Designing a minibinder against an HNH domain-containing protein

A tyrosine, the only aromatic residue in the site, sits on a helix of the target, an HNH domain-containing protein from Pseudomonadaceae. Beside it runs a loop that mixes hydrophobic and charged side chains. The binder is a 63-residue miniprotein that lays two helices across this surface. All structures and outcomes here are computed rather than measured, so real binding may differ.

Target sequence: MKRISRPDYAPEYAYGVCISAIVDEEERNRMMAAIGDVRDTAVDFIERAIAGSTFELPPLIAGRGEDPIVVADIRKSELVKLYEYYMVQRPLGRKIYDSILLAAEDNCPTCGGIGRPRSLDHYLPKANYPKLSVLPHNLIPACRDCNTDKGNPLFTQPHEQLIHPYFDQACFFDQAWIIATVTHTQPCAITYEASPPGAWRPVDHQRAVNHFDFFDIAKRYSIKAAEELSVLVDQRRSLMRDLPAESFKAYLHSIGDSSTLFPNHWRKVMYKALALDEWFCNSQL

Starting binder: NEIMEEIRKIAIELFEEYQEAKKEAKKSKDKKDKKKLEKMMAILMALIKILVHIWHELRVAER

Folding the sequences together gives this model.
Amino acid sequence: MKRISRPDYAPEYAYGVCISAIVDEEERNRMMAAIGDVRDTAVDFIERAIAGSTFELPPLIAGRGEDPIVVADIRKSELVKLYEYYMVQRPLGRKIYDSILLAAEDNCPTCGGIGRPRSLDHYLPKANYPKLSVLPHNLIPACRDCNTDKGNPLFTQPHEQLIHPYFDQACFFDQAWIIATVTHTQPCAITYEASPPGAWRPVDHQRAVNHFDFFDIAKRYSIKAAEELSVLVDQRRSLMRDLPAESFKAYLHSIGDSSTLFPNHWRKVMYKALALDEWFCNSQL
Amino acid sequence: NEIMEEIRKIAIELFEEYQEAKKEAKKSKDKKDKKKLEKMMAILMALIKILVHIWHELRVAER
């Protein structure tokens, strides 16, 4: 999982930009009157995301076809439209959308470098948190697979909270908590599991494992590793034939220890495991 | 490919030189020898990465 720089916007800024594009003056003024409440809700969300307590935010639950009033005289549908139309499709809102998406730097923060970000995903669903619909701090760059797999979960327990790439604890991003194992078969394979350090609080351990399982990281990583491993074995048999195992191990370490890959990147984790596996390094593959 | 074979041969020879320098560094314990070993390993890694790069280019050209 990769940390992304948090959006450099005031809590109410994106809301203000989106409503400024509303053509009807009466509608625009109604939406502007709620900006204080929207700001306060955004501040509360940010504080809880930092504290790991977003599960305590009560969701709006509406029946099929219901469009409840959320704040003042503003309905749920009006707040959701700020995202779906004014942020996604209108020029001024789209600049904010695109700036958030670019912050991921071509790596989906959720799946450890497998997918490329294609869209923004609501950390808390806009259907249940309509005041957070255009909050940049609630909008996470995501690849298609992660966006589809996430769907619209509601968090009711602390351990259910998915890793938040802007605000979560440094341990999720700065410490290795995913490990790989080389399967000593012909052909060999790479398997992955969540293995947080023993010093972590139990809730942080549970959240890492929950995130890992929720996004099917073990399978997604192993598929990508199988493609990479096939190429590496071909290279070992051809261009690296007759290289001593010590030289091959040093090459594997040069990738696994590279600072250009973040700690839990699928490729970094893979090459660390390969470099330490004596069977793989010494095998006649 | 002849170029890849020459690069591979050079990498093997450099590793052999590295092993000899490593033995001498252990006996002398001179810190300048440690810096020399680090440079030799960096050159060896660069040669292997060049070899990997050429291998990828040749596979693309063959397709």

The tyrosine is target Y251, and the loop runs from S238 to L243. At the start, the binder's first helix forms salt bridges from E5 to target R241, from R8 to D242 and from K22 to E246. Its second helix sets M45, I48 and V52 against Y251, and W55 against V231, D234, Q235 and L239. All edits are made to the binder.

Variant 1. F15M with K49H ranks higher than the starting design. On the first helix, F15 lies against target P244, E246 and S247, whereas the flexible methionine reaches L243, S247 and Y251. On the second, K49 only grazes Y251 and S254, whereas histidine rests against Y251 and I255 and hydrogen bonds to S254. Binder A11 and Y18 also gain contacts, and the V52 backbone bonds to target Q235, while the K22 salt bridge and hydrogen bonds from R8 and Q19 disappear. Closer packing around Y251 plausibly outweighs these losses, though neither edit can be credited alone. Both are carried forward.

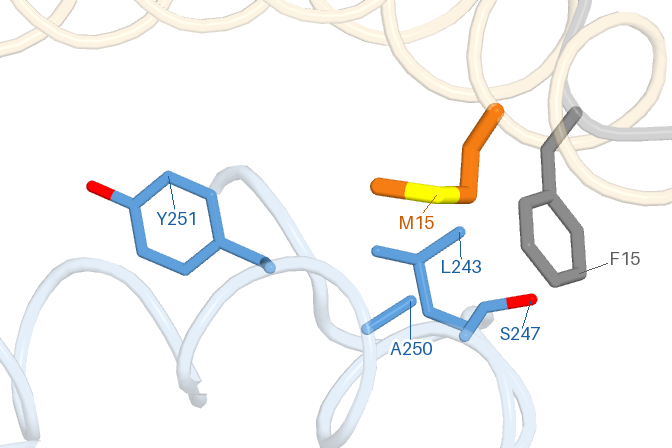
F15M near target L243, S247, A250 and Y251, with the old binder laid onto the new pose, the old side chain gray, the new one orange and target residues blue. In every panel, a dashed line is a polar contact in that particular model; only those that persist from model to model count as bonds in the text.

Variant 2. R8K with R63M ranks far lower than the best design so far. Binder R8 lies along target L239 and R241 and pairs with D242, while R63, at the chain's end, has no lasting contact. The variant cannot be placed reliably on the target, so it offers no new contacts to read. Position 8 is the natural suspect, but the pair cannot establish that.

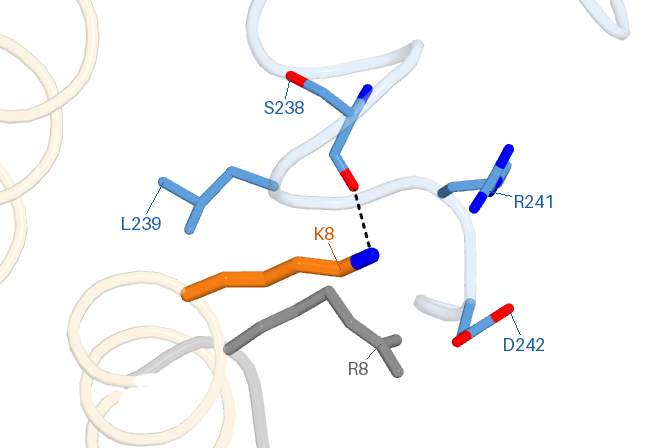
R8K beside target S238, L239, R241 and D242.

Variant 3. A11K with R59L is expected to hurt badly. Binder A11 touches target L239, and R59, late in the second helix, forms a salt bridge with D234. The edits put a long, charged side chain beside a leucine and remove a charge pair. Either could explain why the binding mode becomes uncertain.

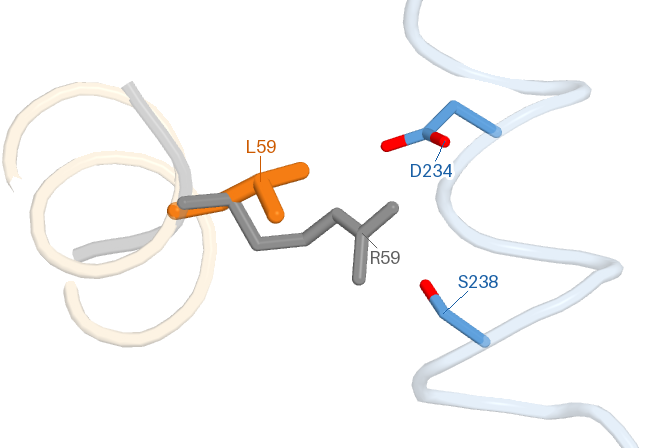
R59L near target D234 and S238, with the variant laid onto the earlier design's pose.

Variant 4. R8K on its own ranks far lower. This edit is therefore enough to unsettle the predicted complex without R63M. Lysine keeps the positive charge but is shorter and lacks arginine's flat guanidinium group, so it may be less able to lie along target L239 and R241 while reaching D242.

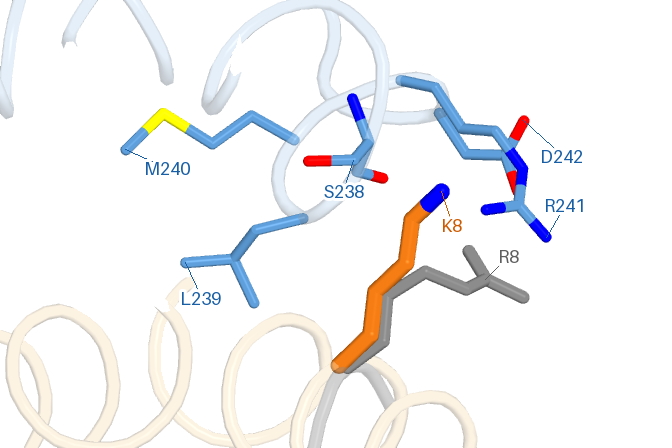
R8K with target S238, L239, M240, R241 and D242, the variant laid onto the earlier design's pose.

Variant 5. With M15L and W55L, the design ranks much lower. Binder M15 fits against target L243, S247 and Y251, while W55 covers S238 and L239 and hydrogen bonds to S238. Leucine is branched where methionine is slender, and it has neither tryptophan's broad face nor its hydrogen bond donor. No dependable placement emerges, which suggests that hydrophobicity alone is insufficient at one or both positions.

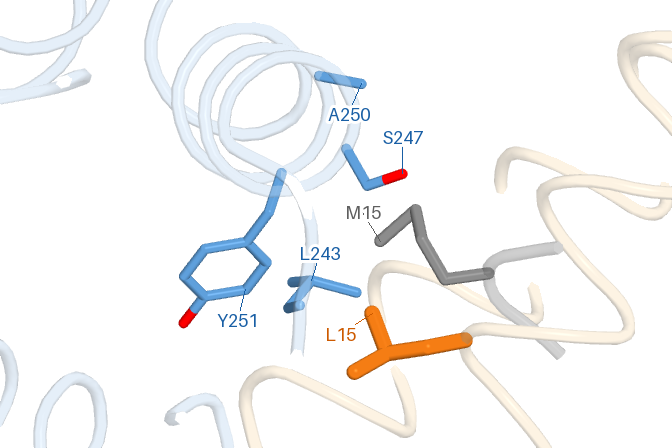
M15L among target L243, S247, A250 and Y251.

Variant 6. R63A is expected to hurt greatly. The binder's last residue makes no consistent contact with the target, yet trimming it leaves the complex poorly defined. The contacts do not explain this. The prediction for this design may simply be fragile, which is a reason to read its other steep drops cautiously.

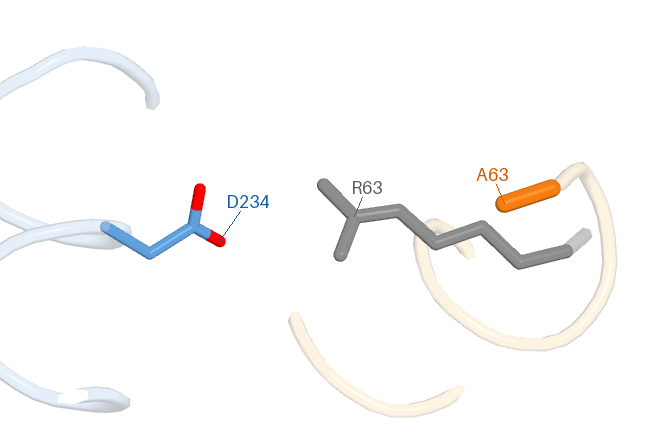
R63A shown with target D234.

Variant 7. The pair E5K and R8M ranks far below the best design so far. Binder E5 pairs with target R241, and R8 with D242. Lysine would face R241 with a like charge, and methionine offers length but nothing to attract D242. Removing both salt bridges could account for the uncertain placement, though the edits' shares are unknown.

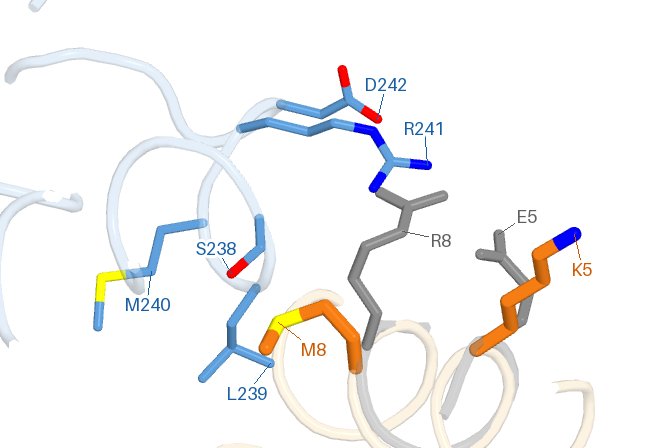
R8M and E5K near target S238, L239, M240, R241 and D242, with the variant laid onto the earlier design's pose.

Variant 8. R8A together with M45F also ranks far lower. Alanine is too short to maintain R8's contacts with the target loop. On the second helix, M45 nestles against target Y251 and S254, where a rigid ring might fit less easily. With two edits and no trustworthy geometry, this says little about phenylalanine itself.

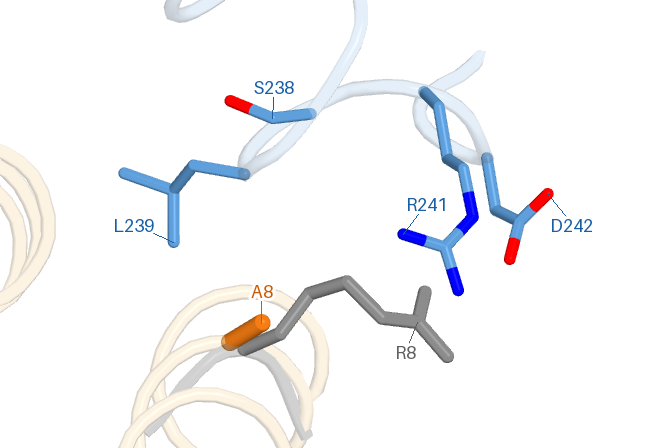
R8A beside target S238, L239, R241 and D242, with the variant laid onto the earlier design's pose.

Variant 9. R8Y is expected to do substantial harm. Tyrosine is large and can hydrogen bond, but it cannot replace the salt bridge to target D242, and the binder finds no settled position. Bulk without charge appears to serve no better than lysine's charge without arginine's shape.

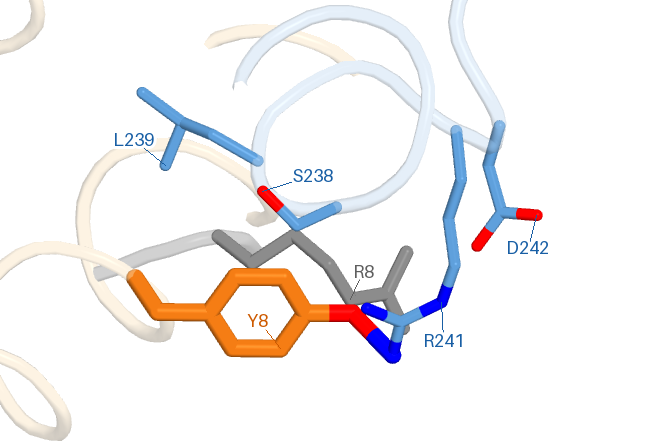
R8Y next to target S238, L239, R241 and D242.

Variant 10. Combining I12L and V52E ranks much lower. Binder I12 only brushes target D242 and L243, whereas V52 sits against L239 and Y251 and its backbone bonds to Q235. The binding mode is left unresolved. Burying a carboxylate between hydrophobic side chains is costly, so V52E seems the likelier cause, although it is not tested alone.

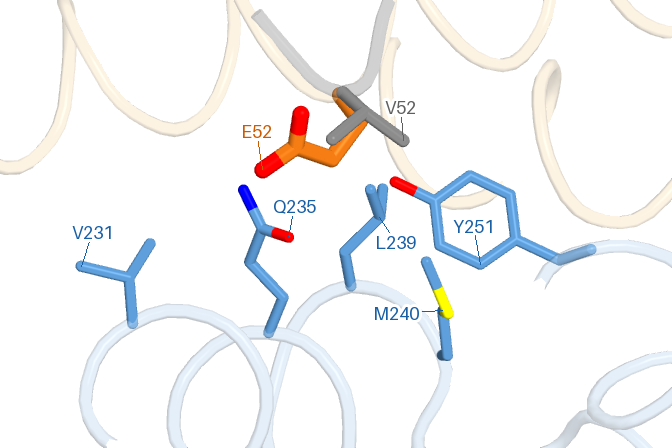
V52E among target V231, Q235, L239, M240 and Y251, with the variant laid onto the earlier design's pose.

Variant 11. E5Y with I48E is expected to hurt severely. Tyrosine gives up the salt bridge to target R241, and glutamate puts a charge where binder I48 meets the ring of Y251. Both are chemically plausible reasons why the complex no longer takes a clear shape.

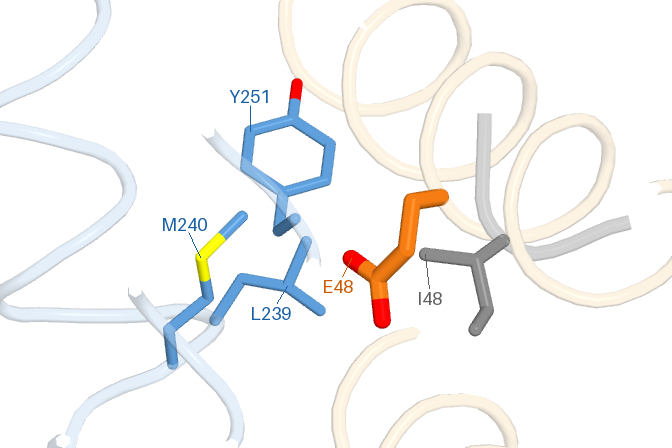
I48E near target L239, M240 and Y251, with the variant laid onto the earlier design's pose.

Variant 12. R8G ranks far lower, again without a reliable placement. Glycine removes the side chain that spans target L239, R241 and D242, and it tends to destabilize helices. Since lysine and tyrosine fare just as poorly, the simplest inference is that arginine's combination of reach, shape and charge matters here.

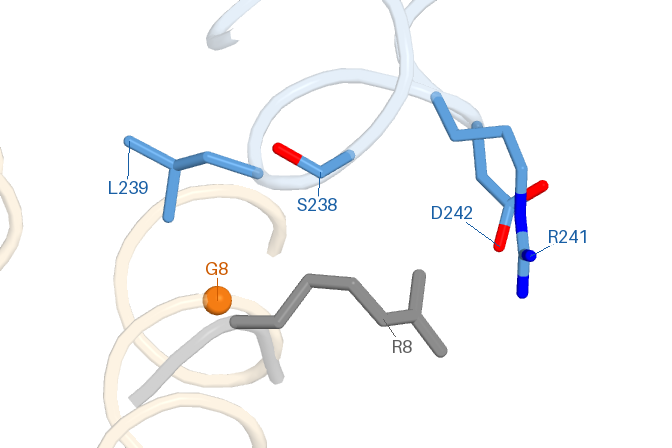
R8G beside target S238, L239, R241 and D242.

Variant 13. Y18F plus V52T ranks well below the best design so far, by a wide margin. Binder Y18 touches target A250, and phenylalanine keeps its ring but drops the hydroxyl. Threonine keeps the shape of V52 but brings a hydroxyl toward L239 and Y251. The uncertain complex fits a preference for a nonpolar residue at 52, though both edits tried there have companions.

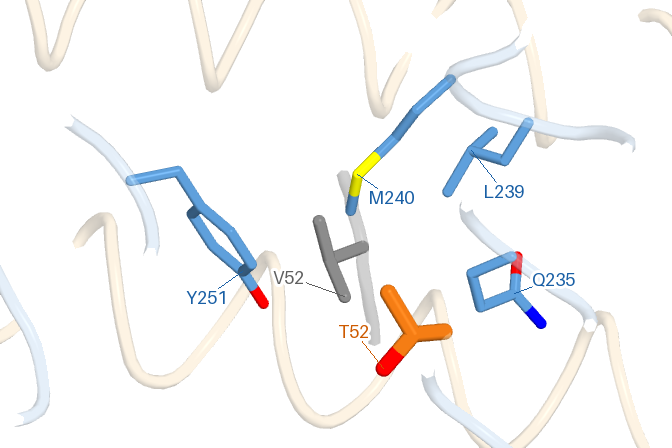
V52T among target Q235, L239, M240 and Y251.

Variant 14. H56Q ranks far higher. Late in the second helix, H56 rests against target V231, while glutamine only skims V231 and Q235. Elsewhere, binder Q19 gains contact with E246 and a hydrogen bond to its backbone, and the V52 backbone loses its bond to Q235. The flexible amide may let the binder settle more comfortably, but the local contacts do not explain so large a gain. This becomes the best design so far.

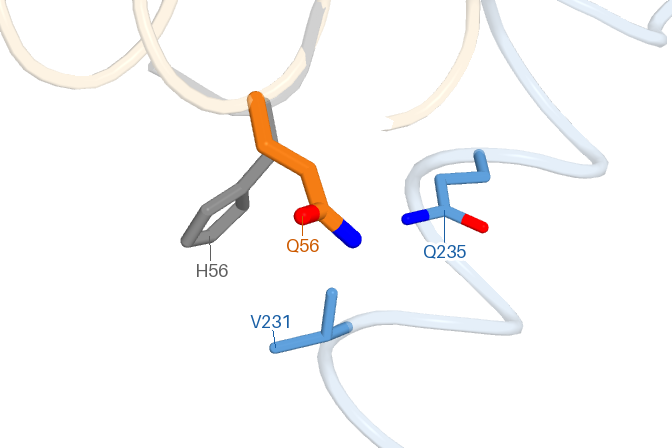
H56Q beside target V231 and Q235.

Variant 15. R59F leaves the ranking about the same. The salt bridge from binder R59 to target D234 goes, phenylalanine finds no regular partner, and Q19 loses its packing against E246. The bridge thus seems dispensable in this design. That casts suspicion on A11K in variant 3, though the background and the replacement at 59 both differ. The edit is not kept.

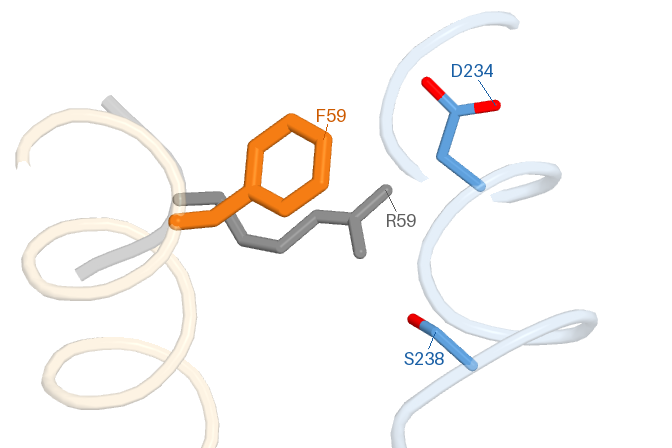
R59F near target D234 and S238.

Variant 16. A11V with Q19M is expected to help. Valine keeps alanine's contact with target L239 and offers more hydrophobic surface. Methionine gives up Q19's hydrogen bond to the E246 backbone but lies along both E246 and S247. Binder M15 and I48 gain packing against Y251, and Q56 now hydrogen bonds to Q235, while M45 loses A250 and W55 loses its bond to S238. A snugger overall fit is a reasonable explanation, with the credit undivided. Both edits are kept.

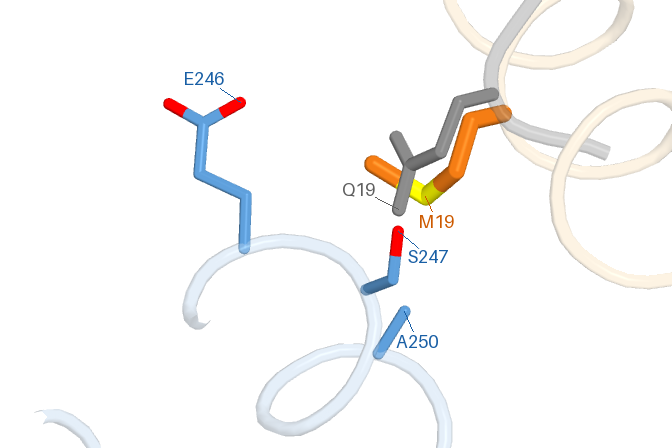
Q19M against target E246, S247 and A250.

Variant 16 is the best design overall. It carries A11V, F15M, Q19M, K49H and H56Q, ranks far higher than the start, and has a confidently predicted interface.

Final binder: NEIMEEIRKIVIELMEEYMEAKKEAKKSKDKKDKKKLEKMMAILMALIHILVHIWQELRVAER

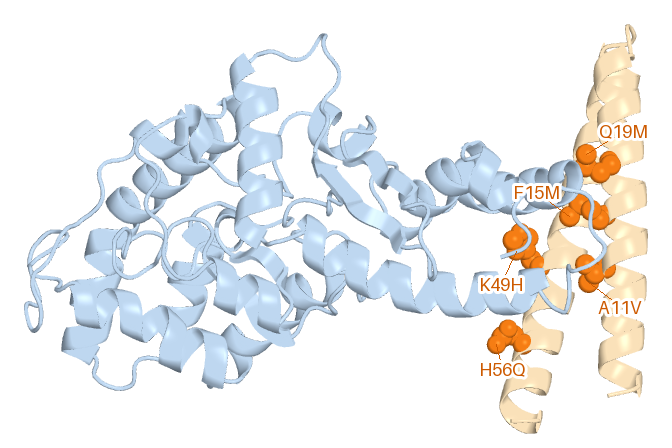
The whole final complex, with the target pale blue, the binder pale orange and the side chains that differ from the start as orange spheres.

The predictions favor a binder that surrounds target Y251 and L239 with well-fitted, mostly nonpolar side chains. M15, M45, I48, H49 and V52 gather around the tyrosine, with H49 also bonding to S254, while V11, V52 and W55 cover the leucine. Y18 and M19 extend the packing to A250, E246 and S247.

At the polar margins, they favor arginine at binder position 8 for target D242, an acidic residue at 5 facing R241, and glutamine at 56 near V231 and Q235. The R59 bridge to D234 looks optional. They argue against replacing R8, even with lysine, and against charges at 11, 48 or 52, a hydroxyl at 52, or leucines at 15 and 55 together. Apart from R8, these warnings rest on paired edits, and all come from a design that also falters when its noncontacting last residue is changed.